Substitutions in a minibinder against a bacterial Activator of Hsp90 ATPase 1 family protein

The target is a bacterial Activator of Hsp90 ATPase 1 family protein, or possibly one domain of it.

Target sequence: MNGFTIKKSIHIHAKPEAVFDALTRSEDIVKYFPLKRVTSEWNEGSEILLTGENNGNEFRDYGVILNLSRPGRFRYSYWSDNHGTERTPENHLTIDYRLSPEPDGTRLDLEQNNLRSEEMATWMDAIWDALLDSLKAFVEQRT

Starting binder sequence: GGWNFTVKQIKKILRKGIKKKAPREMIVALLDQLIEKGVSVEEADEFLFKIEKDQANGELTEEKIDEYLEELLKNVEQ

Predicted starting complex, target first:
Amino acid sequence: MNGFTIKKSIHIHAKPEAVFDALTRSEDIVKYFPLKRVTSEWNEGSEILLTGENNGNEFRDYGVILNLSRPGRFRYSYWSDNHGTERTPENHLTIDYRLSPEPDGTRLDLEQNNLRSEEMATWMDAIWDALLDSLKAFVEQRT
Amino acid sequence: GGWNFTVKQIKKILRKGIKKKAPREMIVALLDQLIEKGVSVEEADEFLFKIEKDQANGELTEEKIDEYLEELLKNVEQ
Repeated sequence: MNGFTIKKSIHIHAKPEAVFDALTRSEDIVKYFPLKRVTSEWNEGSEILLTGENNGNEFRDYGVILNLSRPGRFRYSYWSDNHGTERTPENHLTIDYRLSPEPDGTRLDLEQNNLRSEEMATWMDAIWDALLDSLKAFVEQRT
Repeated sequence: GGWNFTVKQIKKILRKGIKKKAPREMIVALLDQLIEKGVSVEEADEFLFKIEKDQANGELTEEKIDEYLEELLKNVEQ
């Protein structure tokens, strides 16, 4: 069975390298995404662990970096213990950032694959609007 | 995961999610986060009631969603 896919695009008024670095620096990610910590060796094939706390409860999102090509691509697998599924390759989502230069900055293309339902895809689409706005604001406010 | 969104992020997610008829349990999860950030249980219940009533009656407009969100968030820092 094919999963559902989200595709989103935004323009960020910054160079591709600045956008890529914000996406791939643990200390930057926690400033615009609501996470406490991002842990990774930051190599293709490395694990990536996203942790935080919500209402006193720790959460952990797990993944593997699938592509890491500065400044054009960052792709990783993603699974959370909150998904109600077993932690298997089939139950991982894929998050894929592609960056292309534009005259005034960077085109960021986001693709999230293997969503389990149209309902989940609709919800994640709304979440990504908020998350991408936060990334854009963070990157653009750097001077 | 179970990310702890900011009030500004929650407002944006709720506006789009309600417009797209997001499942009740997902709306409730974000309202629970707002309760932790200073929204009362009574305010959250009233918001959910108004949204569901207007959805059921075919009367929920984008303008009403914005109105209900402004009321919900009137006393919290955004």

All structures and binding outcomes described here come from computation, not experiment.

The first mutant, F5R, takes the starting binder as its template and replaces a loop phenylalanine that rests on target P34 and I127. It is predicted to bind far worse and is discarded. No reliable binding pose emerges, probably because a charged side chain is poorly suited to this nonpolar patch.

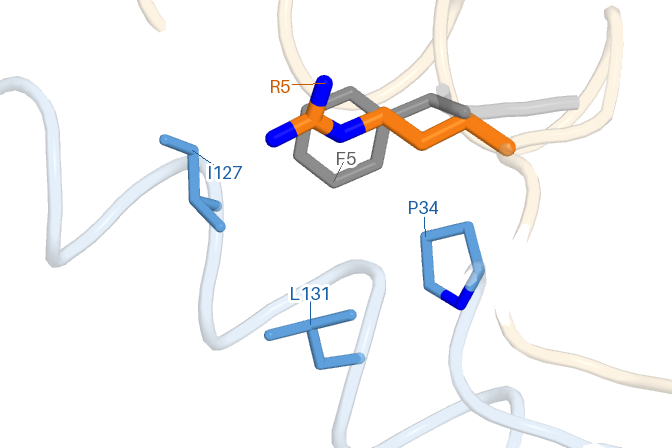
F5R laid onto the template's pose near target P34, I127 and L131, with the old side chain gray, the new one orange and target residues blue. Dashes in these pictures mark polar contacts in a single prediction; only those that persist from model to model count as bonds in the text.

M26F alters a methionine in binder helix 2 that lies against target M120 and W123. Predicted binding is better, and this mutant becomes the template. The phenylalanine keeps both partners, so the gain may come from a rigid aromatic ring fitting them more closely than a flexible chain.

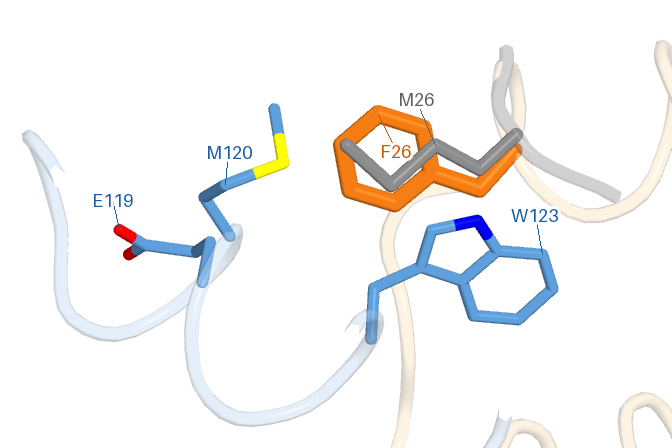
M26F with target E119, M120 and W123.

K16L/L30W/E36D spans helices 1 and 2. Binder K16 forms salt bridges with target D125 and D129, touches A126 and sits near the like-charged K8, while binder L30 and E36 meet target W123 and N55, respectively. The mutant is predicted to bind worse and is dropped. L16 retains only packing against target D129, W30 meets target I127 instead of W123, and D36 adds a hydrogen bond to target N55. The lost salt bridges may outweigh any relief of repulsion, although the bulky tryptophan could also be responsible.

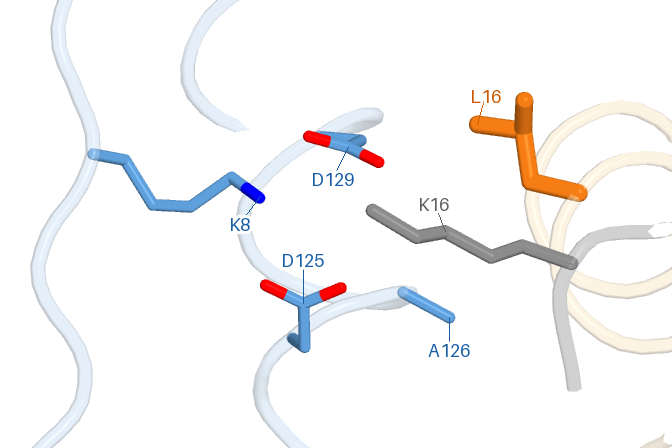
K16L with target K8, D125, A126 and D129.

W3V replaces a loop tryptophan that nestles among target F33, P34, L35, F59 and L131 and hydrogen-bonds to D61. Binding is predicted to be far worse, so the tryptophan stays. Valine reaches only target P34 and is presumably too small to fill this hydrophobic pocket; its side chain also cannot donate a hydrogen bond.

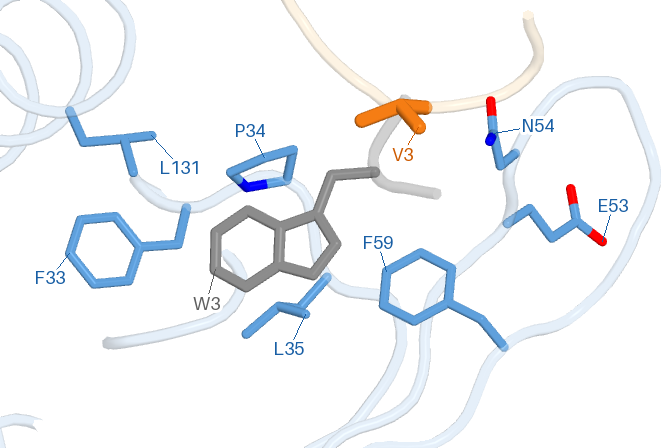
W3V with target F33, P34, L35, F59 and L131.

In G2L/K20I/F26M, the original glycine makes a backbone hydrogen bond to target N54, the helix 1 lysine touches target T122 and pairs with D125, and the phenylalanine covers target M120 and W123. This combination is predicted to bind worse, leaving the template unchanged. L2 keeps the backbone bond and reaches target W123, but I20 cannot form the salt bridge and M26 misses target M120. Undoing M26F plausibly explains part of the decline.

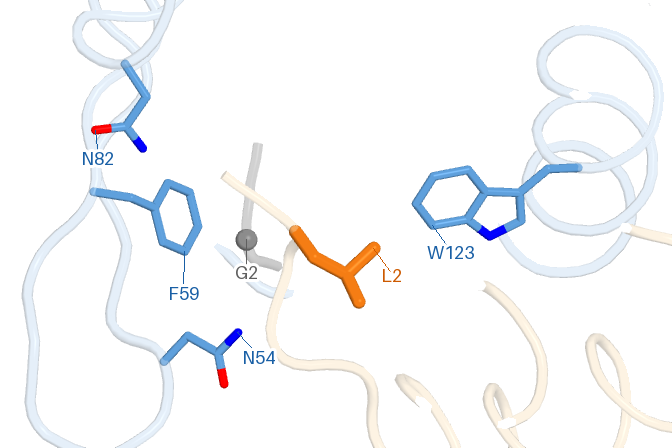
G2L with target N54, F59, N82 and W123.

Q9M changes a helix 1 glutamine that touches target A130 and hydrogen-bonds to S134. The mutant is predicted to bind far better and is adopted as the template. Methionine gives up the hydrogen bond but contacts target P34, A130 and L131. It probably extends the hydrophobic cluster around binder W3 and F5, which share target P34, and this seems worth more than the polar contact.

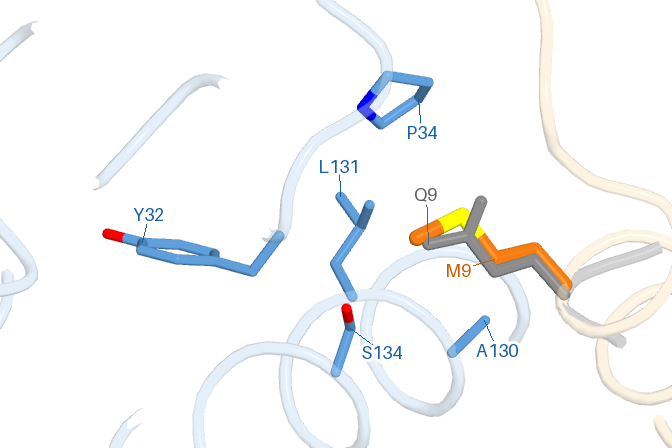
Q9M with target Y32, P34, A130, L131 and S134.

M9L exchanges that methionine, seated against target P34, A130 and L131, for leucine. The prediction is for far worse binding, and methionine is retained. The complex can no longer be modelled with confidence. Hydrophobicity alone appears insufficient here, and the site may need a slender, unbranched chain.

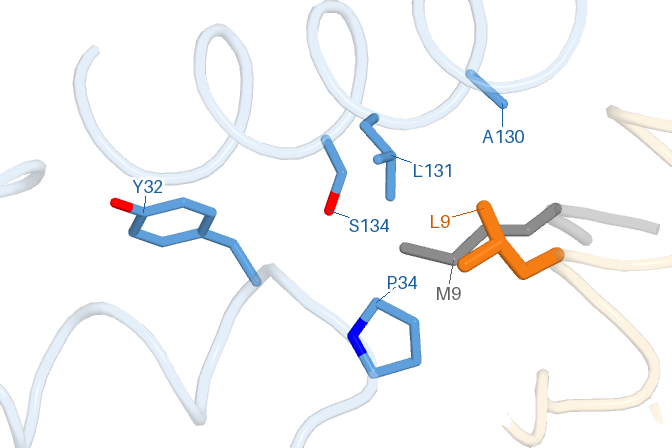
M9L with target Y32, P34, A130, L131 and S134.

G1N/N4Y/L30M replaces a terminal glycine that grazes target N82, a loop asparagine against target N54 and the leucine on target W123. It is predicted to bind worse and is set aside. N1 finds no lasting partner, Y4 spreads over target E53, N54 and F59, and M30 stays on target W123. Binder G2 loses its bond to target N54, and binder K16 its salt bridge to target D125. These losses may outweigh the tyrosine's wider contact, but no single substitution can be blamed.

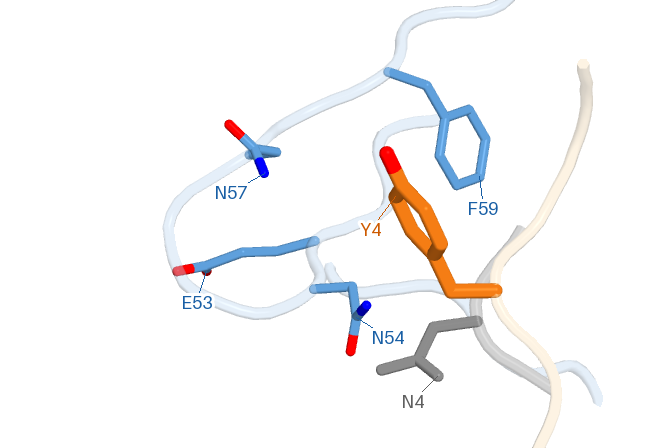
N4Y with target E53, N54, N57 and F59.

K16R/A22V/Q33Y alters the lysine paired with target D125 and D129, a loop alanine on target W123 and a helix 2 glutamine that brushes target N54. Predicted binding is far worse, and none of the substitutions is kept. Each enlarges a side chain, so crowding is possible, but without a dependable model of the complex the cause is unresolved.

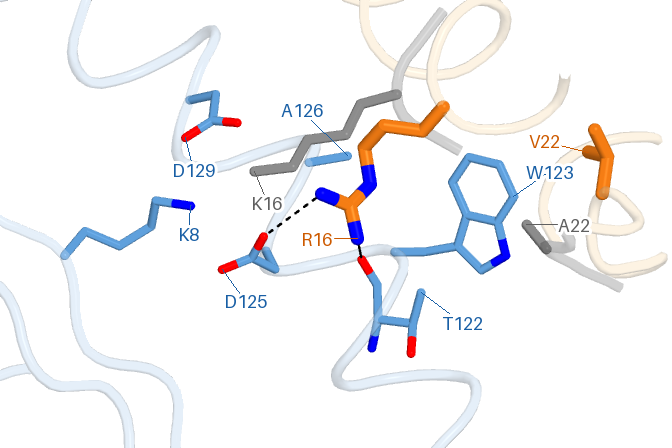
K16R and A22V with target K8, T122, W123, D125, A126 and D129.

G1M/G17L/D32N involves residues with little contact: binder G1 skims target N82, G17 in helix 1 skims target W123 and A126, and D32 in helix 2 has no stable partner on the target. Predicted binding is essentially unchanged, and the template stands. M1 reaches target W123, L17 lies across target T122, W123 and A126, and N32 remains unengaged. Meanwhile, binder I13 and A22 leave target W123 and binder F26 leaves target M120, so gains and losses may cancel.

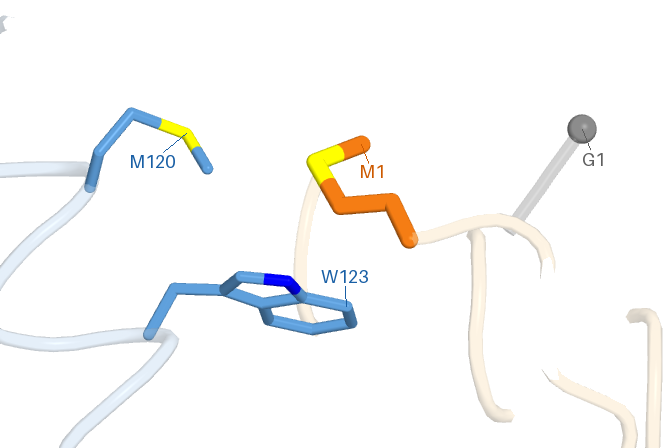
G1M near target M120 and W123, with the template laid onto the mutant's pose.

G2V replaces the loop glycine whose backbone bonds to target N54. This mutant is predicted to bind worse and is not carried forward. The backbone bond survives, but binder W3 loses its hydrogen bond to target D61. A β-branched residue may restrict the loop and shift the neighbouring tryptophan.

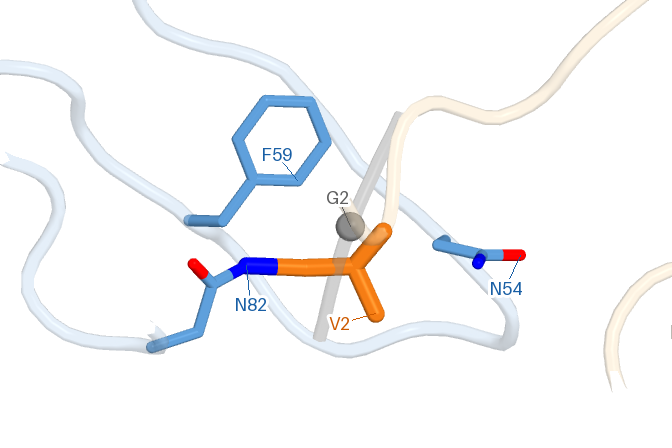
G2V with target N54, F59 and N82.

G1M/G2F/F26M changes the glycines beside target N82 and N54, along with the phenylalanine that in this template contacts target E119, M120 and W123. Worse binding is predicted, so the template is kept. M1 reaches target M124 and I127, F2 keeps the backbone bond and touches target N82, and M26 loses target E119. The added contacts apparently fail to offset removal of the ring at position 26, though a bulky hydrophobic residue at position 2 may carry its own cost.

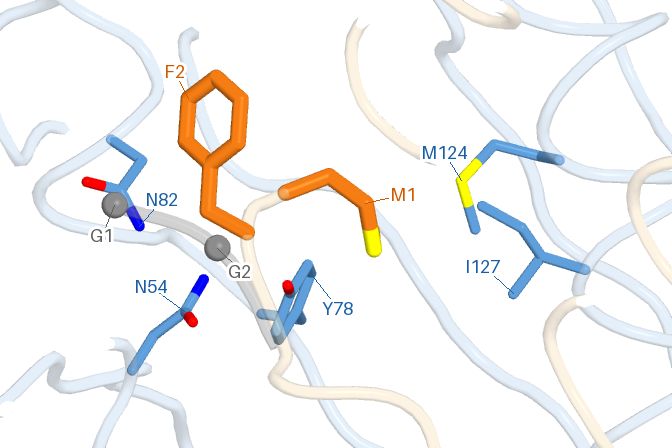
G2F and G1M with target N54, Y78, N82, M124 and I127.

W3F puts phenylalanine in place of the tryptophan that contacts target F33, P34, L35, F59 and L131 and bonds to D61. It is predicted to bind worse and is rejected. The smaller ring holds target P34, L35 and F59 but loses the rest, including the hydrogen bond. Together with W3V, this suggests that an aromatic ring satisfies the pocket in part, while the indole's full size and NH group suit it best.

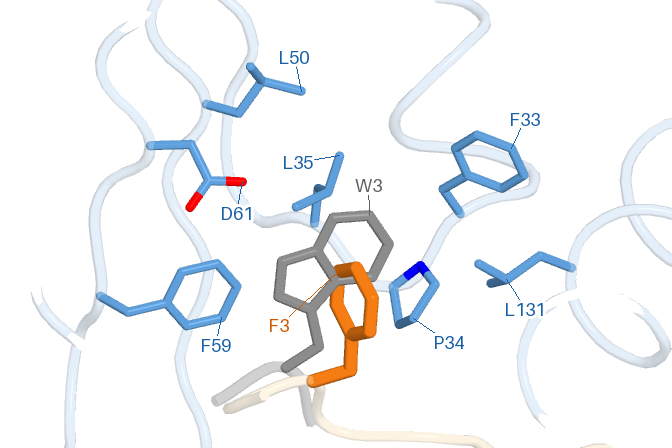
W3F with target F33, P34, L35, F59, D61 and L131.

F26I replaces the ring lying on target E119, M120 and W123. Modelled binding is far worse, and phenylalanine remains. Isoleucine touches only target W123. Its short, β-branched chain probably cannot span the surface that phenylalanine, and less effectively methionine, covers.

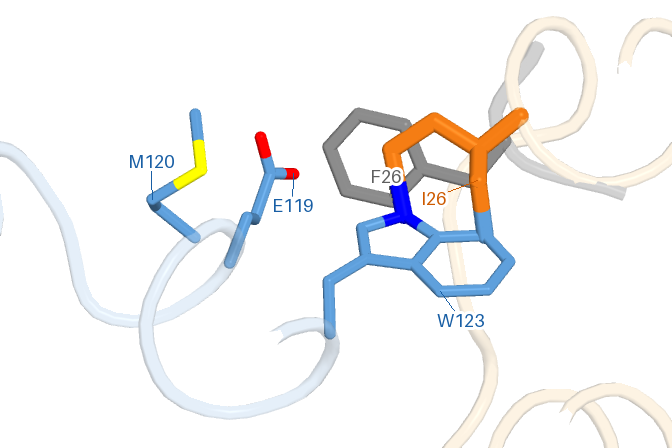
F26I with target E119, M120 and W123.

F5I substitutes isoleucine for the loop phenylalanine on target P34 and I127. The mutant is predicted to bind far worse and is discarded. As with arginine, the binder finds no convincing placement. Because isoleucine is nonpolar, the position seems to require the ring's shape or reach as well as its hydrophobicity.

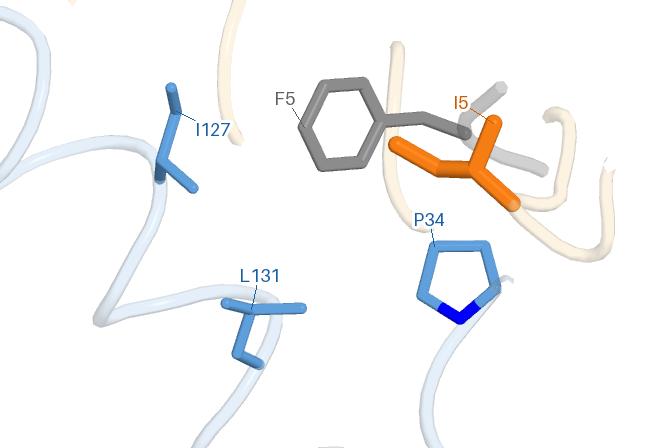
F5I laid onto the template's pose near target P34, I127 and L131.

Q33M changes the helix 2 glutamine that makes only glancing contact with target N54. Far worse binding is predicted, so glutamine stays. Methionine has no persistent target contact, while binder G2 and N4 lose their contacts with target N54 and binder W3 its bond to target D61. The glutamine's own contact does not explain so large an effect; it may help to position the N-terminal loop.

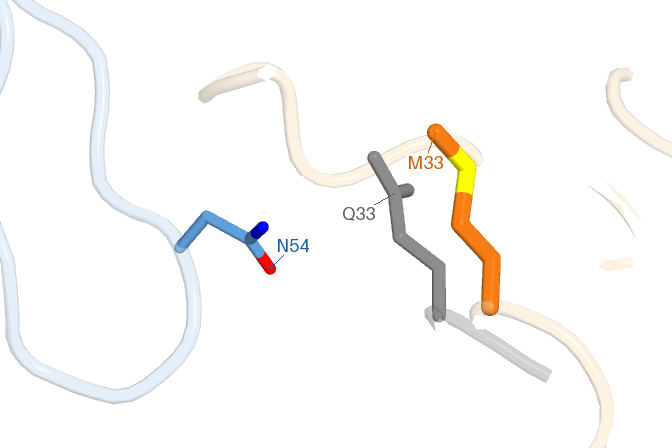
Q33M with target N54.

G2N/G17L/E36Q replaces the glycine bonded to target N54, the glycine skimming target W123 and A126, and a helix 2 glutamate in light contact with target N55. The mutant is predicted to bind better and becomes the template. N2 preserves the backbone bond, L17 covers target T122, W123 and A126, and Q36 settles against target N55. The backbone of binder G1 gains hydrogen bonds to target D61 and S80, while binder I13 and A22 again leave target W123 and binder F26 leaves target M120. Since G17L also appears in a neutral mutant, a better-seated loop or the contact at position 36 may make the difference, but no substitution is tested alone.

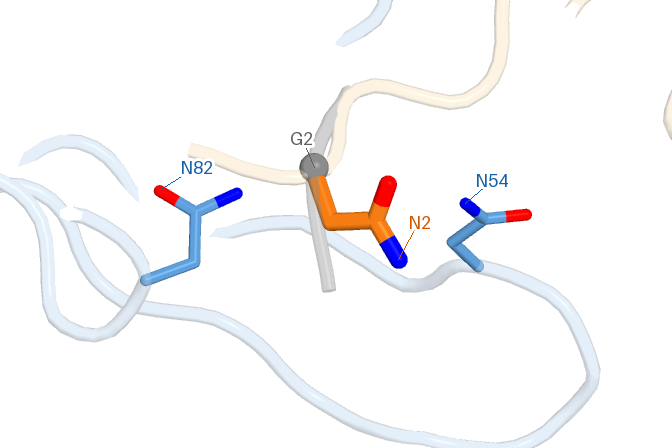
G2N with target N54 and N82.

The best design overall carries G2N/Q9M/G17L/M26F/E36Q. It is predicted to bind far better than the starting binder, with a confidently modelled interface.

Final binder sequence: GNWNFTVKMIKKILRKLIKKKAPREFIVALLDQLIQKGVSVEEADEFLFKIEKDQANGELTEEKIDEYLEELLKNVEQ

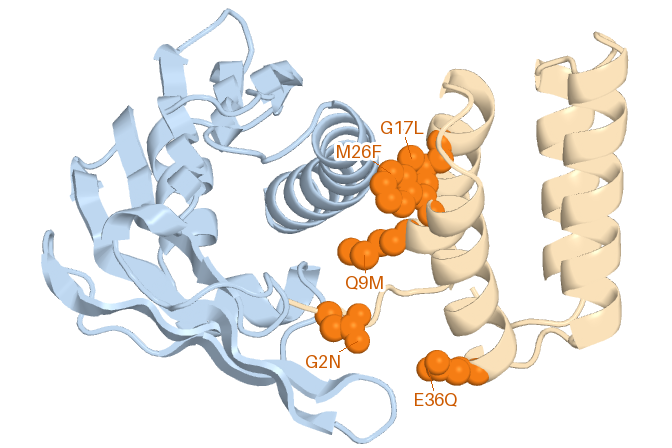
The final complex, with the target pale blue, the binder pale orange and side chains that differ from the start as orange spheres.

The predictions favor a binder that covers two hydrophobic areas with closely matched side chains. Around target P34 and L131, they call for tryptophan at binder position 3, hydrogen-bonded to target D61, with phenylalanine at 5 and methionine at 9. Around target W123, they favor phenylalanine at binder position 26. Leucines at 17 and 30 and isoleucine at 13 complete the nonpolar face, though their separate contributions are untested. At the polar margins, the best design keeps binder K16 paired with target D125 and D129, glutamines at binder positions 33 and 36, and an N-terminal glycine and asparagine whose backbones bond to the target.

The changes to avoid are smaller residues at binder position 3, loss of the ring at 5, branched aliphatic residues at 9 or 26, valine and perhaps other hydrophobic residues at 2, and methionine at 33. Against this target, predicted binding appears to depend more on side-chain shape and an undisturbed N-terminal loop than on added hydrophobic contact.